User: What surface of the hydrogenase maturation factor HypA does this 63-residue minibinder cover?

Target: MHELAVTESIASICLKHAEQNGAHRIVRVNIKLGEMAGIVDHYVSFYWDMVTKDTVAEGAQLNFIKIPIRAFCPHCNKEFAVKEFDLICPECCKGDGELVSGREFLVESIEIE

Starting binder: QSRLLVRFTIQIRLSDDGSIEIIEYTITRDDDGDLREEIKVYIFRNGELTLIYRAEEERRKRQ

Folding the sequences together gives this model.
Amino acid sequence: MHELAVTESIASICLKHAEQNGAHRIVRVNIKLGEMAGIVDHYVSFYWDMVTKDTVAEGAQLNFIKIPIRAFCPHCNKEFAVKEFDLICPECCKGDGELVSGREFLVESIEIE
Amino acid sequence: QSRLLVRFTIQIRLSDDGSIEIIEYTITRDDDGDLREEIKVYIFRNGELTLIYRAEEERRKRQ
Repeated sequence: MHELAVTESIASICLKHAEQNGAHRIVRVNIKLGEMAGIVDHYVSFYWDMVTKDTVAEGAQLNFIKIPIRAFCPHCNKEFAVKEFDLICPECCKGDGELVSGREFLVESIEIE
Repeated sequence: QSRLLVRFTIQIRLSDDGSIEIIEYTITRDDDGDLREEIKVYIFRNGELTLIYRAEEERRKRQ
């Protein structure tokens, strides 16, 4: 189950940083999540308390910032919003769009006490 | 009761074999005032983080 293992890895790295900073509790975890990352935020939140039971991370708020899918058209030198996995540039109608965003899965910070 | 914000950037990548790669980016200021970017790569497996790669690069505003 990918979301369980992902949640375990996030917890491990967050706990490492919390320990290095002398934390008593992790209050919030700030995460950027792309629409194409293949991870469902609700499943990560669902697993969080099980994975972090009896640690300083238990009960932390997971704050997900969603990142939309955008692509770059090399023919038009413009970014465009991707709809329905369609990399066709809306101006030139060629399918040469190159993804710029939407695959992010980043933990950017924790808030600790 | 005070809260502290600890900033870091961690990219999570899931491999087909079920292992999880964690790429950690850290920007620090050294004693000379220069900015340095450190990249660490860990593998998360069986509940453990193992460091497998580390590189350090001085970031400068050239140009």

Model: It covers an exposed strand edge and the neighboring helix. The binder's first strand pairs through backbone hydrogen bonds with target Phe105 to Ile112, while its sheet lies against the helix around target Ser9, Ile13 and His17. All structures and binding outcomes here are computed predictions, not measurements.

User: How does Arg7Tyr/Leu49Tyr in the binder fare?

Model: This candidate ranks lower than the start, which remains the incumbent. Binder Arg7 only grazes the target strand, whereas Leu49 rests on target Ser12 and Ile13. Tyrosine may be too bulky there, but no reliable pose emerges to show it.

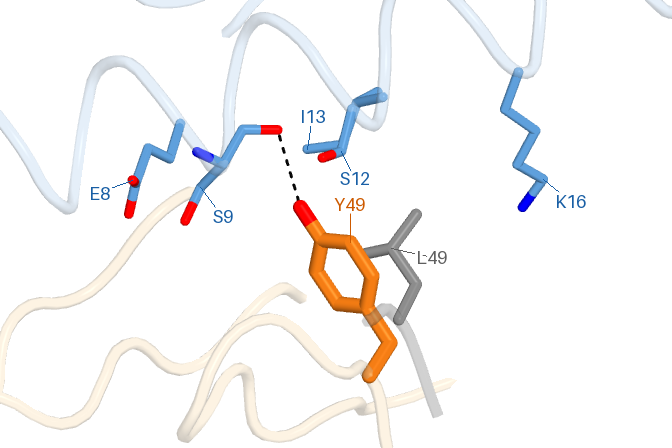
Leu49Tyr, with the old side chain gray, the new one orange, and target residues including Ser12 and Ile13 blue. Each close-up shows one of several predicted models, with close polar atoms joined by dashes; the text counts only contacts that most of the models share.

User: What about Val6Ala/Glu24Phe?

Model: The modelled interaction gets weaker. Binder Val6 contacts target Asn21, Ile110 and Ile112, and Glu24 forms a salt bridge with target Lys16 and a hydrogen bond with His17. The candidate's placement is uncertain, but alanine offers less packing and phenylalanine cannot replace those polar bonds.

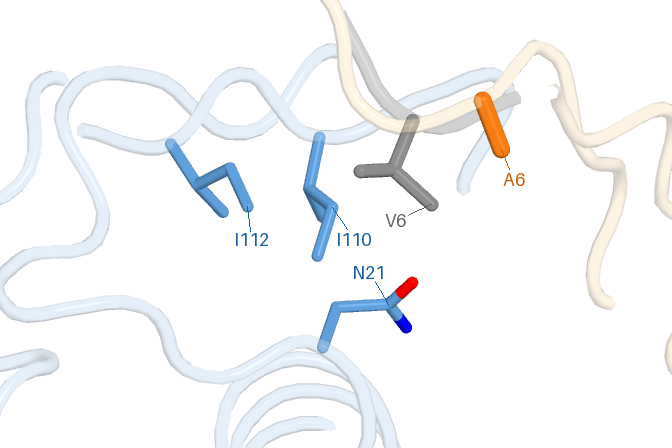
Val6Ala beside target Asn21, Ile110 and Ile112.

User: And Ile12Met/Glu24Lys?

Model: The calculation strongly disfavors it and finds no dependable pose. Binder Ile12 normally sits against target Ile10 and Phe105. Flexible methionine may fit less snugly, and the new lysine may repel target Lys16.

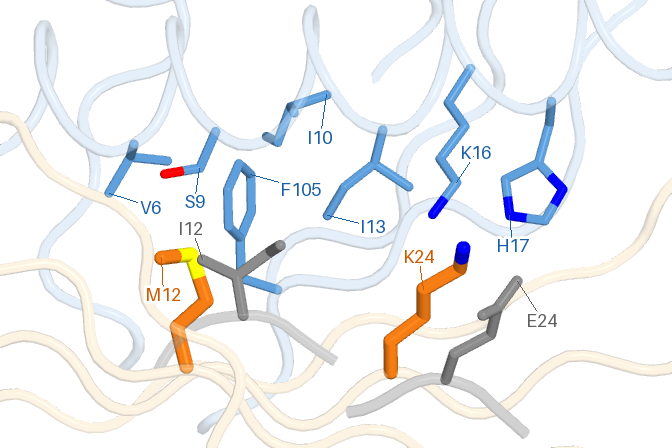
Ile12Met/Glu24Lys with target Ile10, Lys16, His17 and Phe105.

User: What does Phe8His/Gln11His do?

Model: It is predicted to impair binding. Binder Phe8 lies between helix and strand, touching target His17, Val107, Ser109 and Ile110, while Gln11 meets target Leu106. The new contacts are unresolved, though histidine may be too polar for position 8.

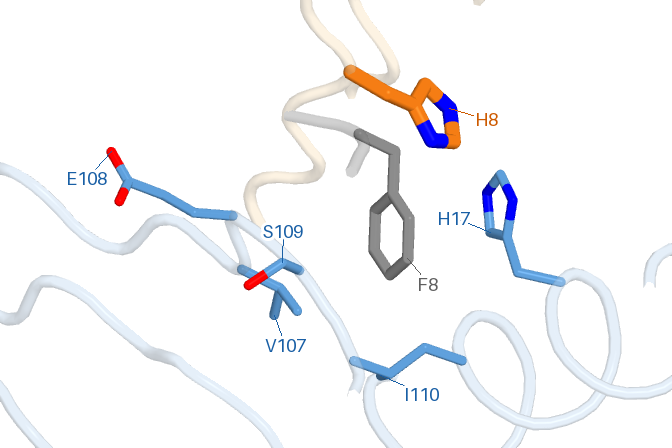
Phe8His overlaid on the earlier pose, near target His17, Val107 and Ile110.

User: How about Leu5Arg/Phe8Leu?

Model: The modelled interaction gets stronger, making this the incumbent. Binder Arg5 keeps the packing against target Ser109 and Glu111 and adds a hydrogen bond to Ser109. Leu8 retains phenylalanine's contacts except target Val107, and binder Arg3 gains packing against target Glu111. The added bond may help, but neither substitution is tested alone.

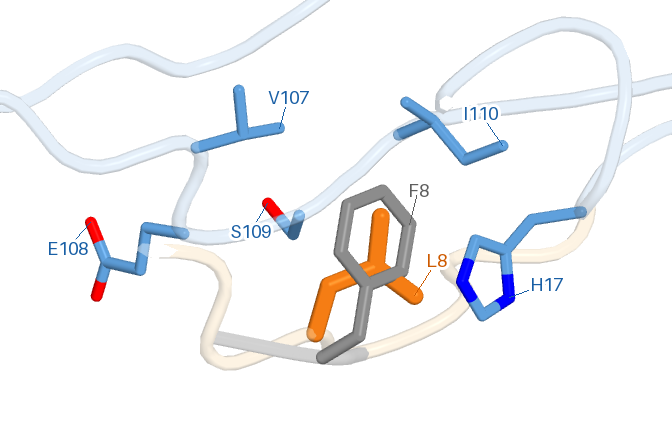
Phe8Leu among target His17, Val107, Ser109 and Ile110.

User: What happens with Lys40Leu/Leu49Ala?

Model: It ranks far lower and cannot be placed reliably. Binder Lys40 has no persistent target contact, so the likelier cause is alanine failing to cover target Ser12 and Ile13 as Leu49 does.

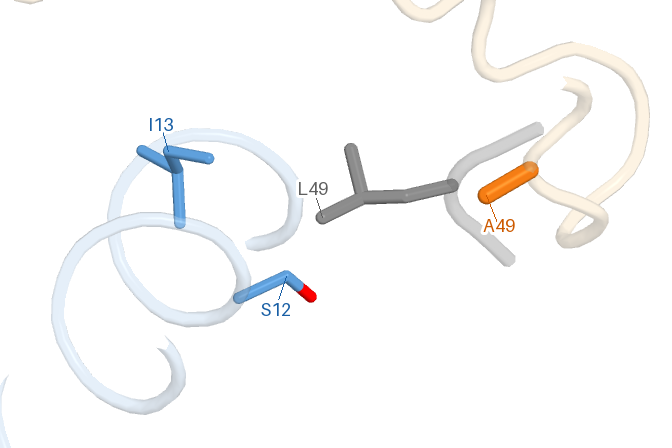
Leu49Ala overlaid on the earlier pose, beside target Ser12 and Ile13.

User: And Arg5His/Leu8Tyr?

Model: Predicted binding is greatly impaired, with no clear pose. Histidine may not reproduce arginine's hydrogen bond to target Ser109, and tyrosine may force a hydroxyl into the space by target His17 and Ile110.

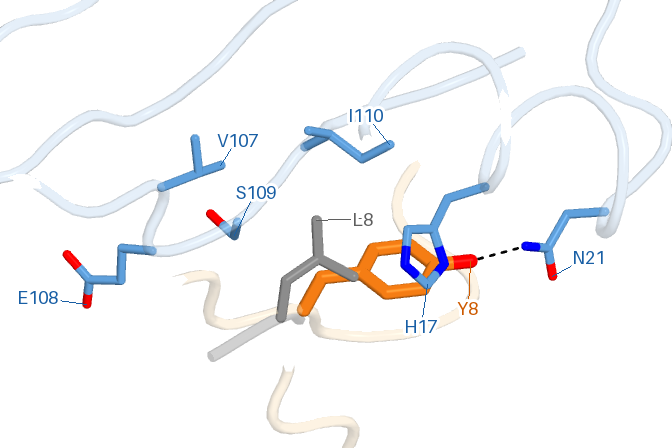
Leu8Tyr near target His17, Asn21 and Ile110.

User: How does Gln11Tyr/Tyr42His compare?

Model: The calculation disfavors it. Binder Tyr11 touches target Leu106 as glutamine does, but His42 gives up tyrosine's hydrogen bond and packing with target Lys16 and merely brushes Ile13. That loss plausibly matters, although other contacts shift too: binder Arg7 loses a salt bridge to target Glu108, while binder Phe44 reaches target Ala5.

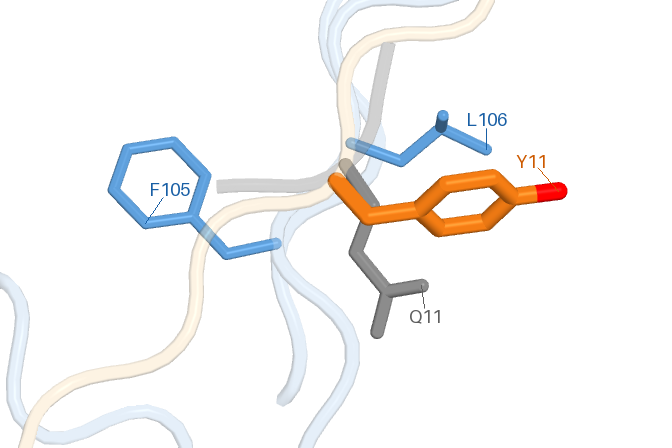
Gln11Tyr beside target Phe105 and Leu106.

User: What about Ile20Gly/Ile22Glu?

Model: The modelled interaction gets much weaker. These isoleucines on the binder's second strand together cover target Ala5, Val6, Ser9 and Ile13. No trustworthy pose results, perhaps because glycine removes packing and glutamate brings charge against a partly hydrophobic face.

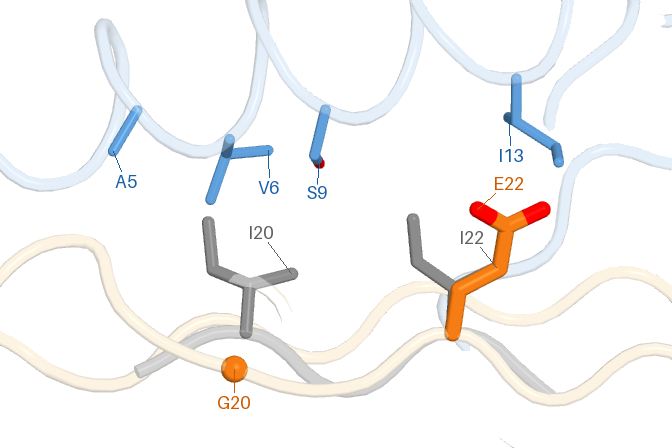
Ile20Gly/Ile22Glu overlaid on the earlier pose, with target Ala5, Val6, Ser9 and Ile13.

User: And Val6Lys/Phe44Met?

Model: This ranks far below the incumbent, with its geometry unresolved. Lysine would put charge beside target Ile110 and Ile112, and methionine replaces the ring lying on target Glu8, Ser9 and Ser12. Either could be responsible.

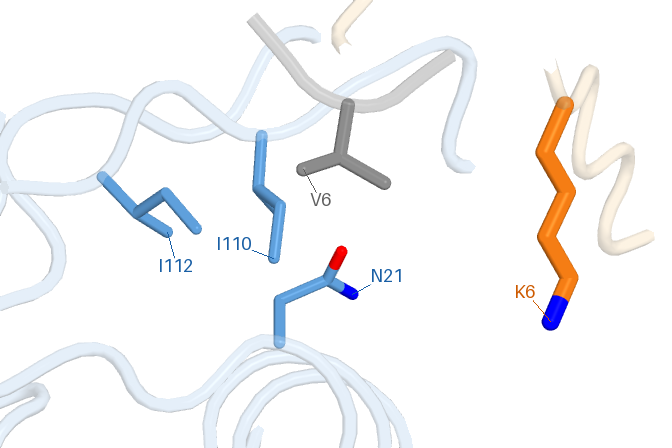
Val6Lys overlaid on the earlier pose, near target Asn21, Ile110 and Ile112.

User: How does Val6Phe/Ile12Thr do?

Model: It is heavily disfavored, and the model settles on no convincing arrangement. Phenylalanine may crowd valine's place by target Ile110 and Ile112, while threonine offers target Ile10 and Phe105 less hydrophobic surface.

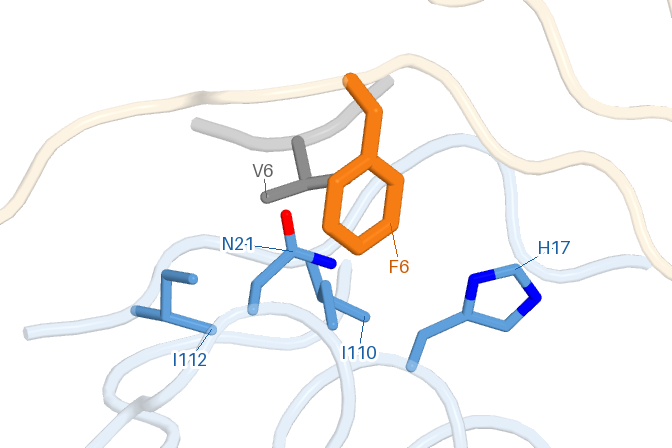
Val6Phe with target His17, Asn21, Ile110 and Ile112.

User: What comes of Leu4Val/Glu24Arg?

Model: It is predicted to impair binding severely. Binder Leu4 leans on target Ile112, and Glu24 hydrogen-bonds to target His17. Without a credible pose the reasons are tentative: valine has less reach, and arginine brings positive charge near target Lys16.

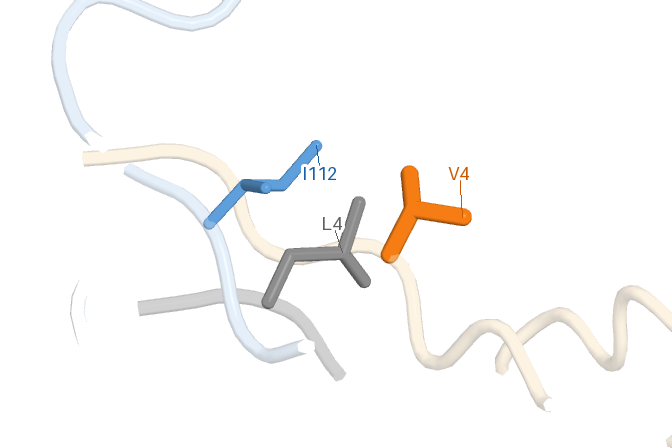
Leu4Val beside target Ile112.

User: And Asp16Pro/Ile20Gln?

Model: It ranks lower. Binder loop position 16 makes no lasting contact either way. Gln20 still touches target Val6, but trades packing on target Ala5 and Ser9 for hydrogen bonds, which may not repay the cost of shedding water. Binder Tyr42 gains target Ile13, while binder Ile22 loses target Ser9 and the Arg7 salt bridge disappears.

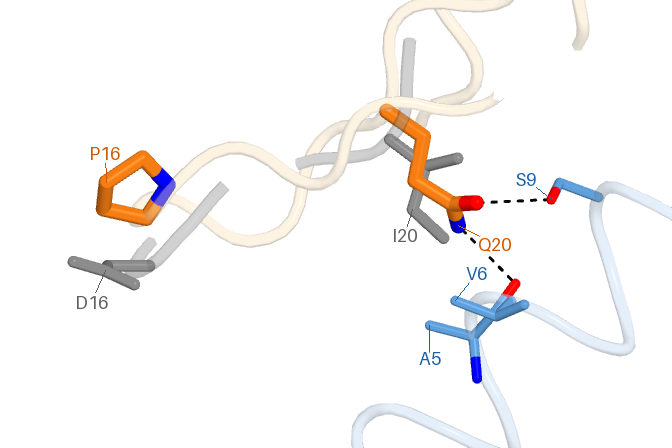
Asp16Pro/Ile20Gln with target Ala5, Val6 and Ser9.

User: What about Leu4Arg/Val6Leu?

Model: This is predicted to improve binding and becomes the incumbent. Binder Arg4 preserves the contacts with target Ile112 and adds a hydrogen bond to the backbone of target Asn21. Leu6 keeps valine's partners and may fill the space better, though the two contributions cannot be separated. Binder Arg3 also gains target Glu113, while Arg7 loses its salt bridge and Leu8 its packing on target Ser109.

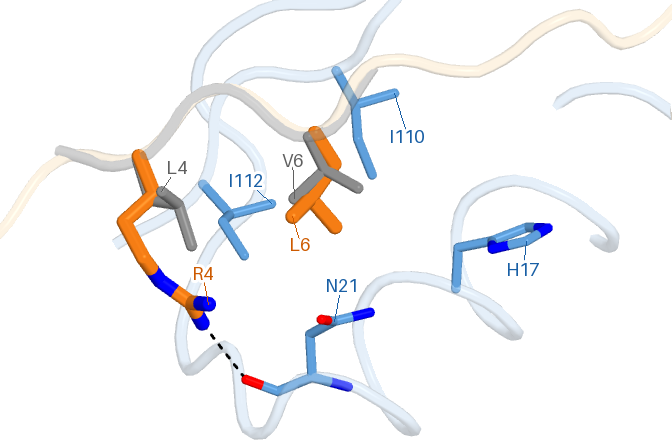
Leu4Arg/Val6Leu near target His17, Asn21, Ile110 and Ile112.

User: How does Ile10Trp/Gln11Ser fare?

Model: The modelled interaction weakens sharply, leaving no well-defined pose. Binder Ile10 sits against target Ile13 and pairs with the backbone of Val107, whereas Gln11 now hardly reaches the target. Tryptophan's bulk may pry the paired strands apart.

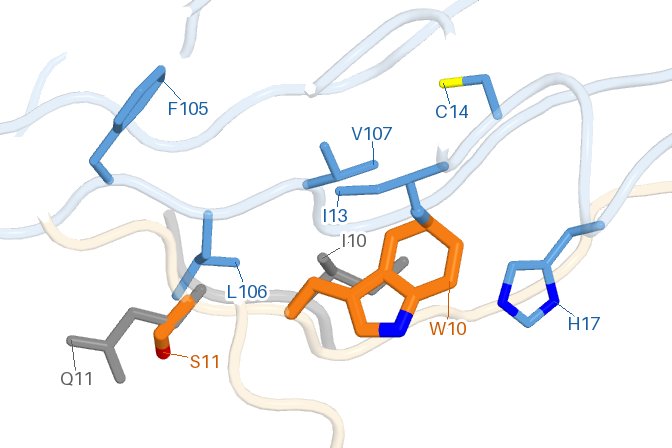
Ile10Trp/Gln11Ser with target Ile13, Phe105, Leu106 and Val107.

User: And Gln1Gly/Ile22Leu?

Model: The calculation favors it, so both substitutions carry forward. Binder Gln1 only skims target Glu113, and glycine makes no stable contact. Leu22 covers target Ser9 and Ile13 just as isoleucine does, so the contacts do not explain the gain.

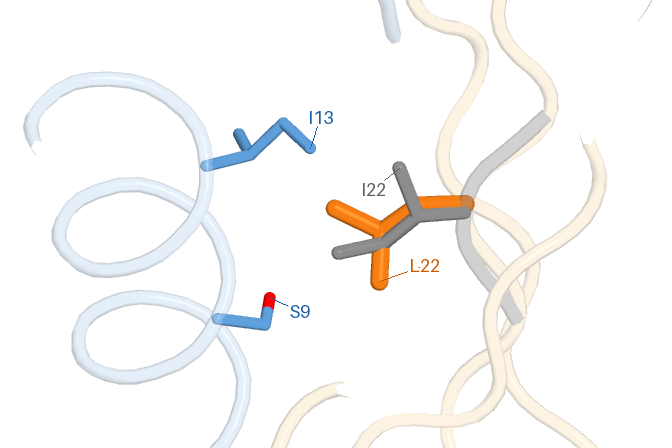
Ile22Leu beside target Ser9 and Ile13.

User: What does Ile20Leu/Glu48Val do?

Model: It ranks lower, and the incumbent stands. Binder Leu20 keeps target Ala5 and Val6 but loses Ser9, while neither residue at binder position 48 engages the target steadily. Isoleucine's branching may suit this spot better.

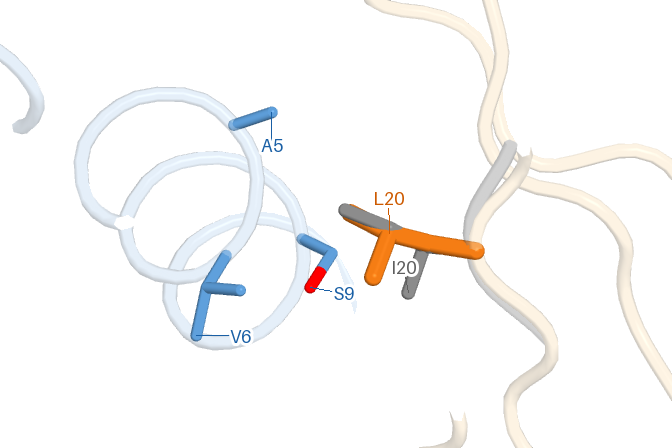
Ile20Leu beside target Ala5, Val6 and Ser9.

User: Which design is best overall, and what does this target want?

Model: The best carries Gln1Gly/Leu4Arg/Leu5Arg/Val6Leu/Phe8Leu/Ile22Leu. It ranks far higher than the start and has a confidently predicted interface.

Its sequence: GSRRRLRLTIQIRLSDDGSIELIEYTITRDDDGDLREEIKVYIFRNGELTLIYRAEEERRKRQ

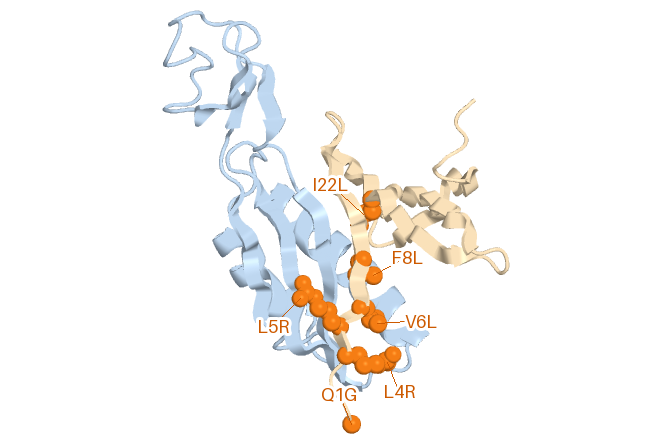
The whole final complex, with the target pale blue, the binder pale orange and side chains that differ from the start as orange spheres.

The predictions favor a binder strand paired along target Phe105 to Ile112, with medium-sized aliphatic side chains along one face: binder Leu6, Leu8, Ile10 and Ile12. Arginines at binder positions 4 and 5 can add hydrogen bonds while preserving packing. Against the target helix, they favor hydrophobic cover from binder Ile20, Leu22, Phe44 and Leu49, with Tyr42 by target Lys16 and Glu24 bonding to target His17.

Because substitutions come in pairs, rules for single positions remain inferences. The predictions argue against alanine, lysine or phenylalanine at binder position 6, polar rings at 8, great bulk at 10, positive charge at 24, and shrinking or adding polarity to the side chains at 20, 22 and 49.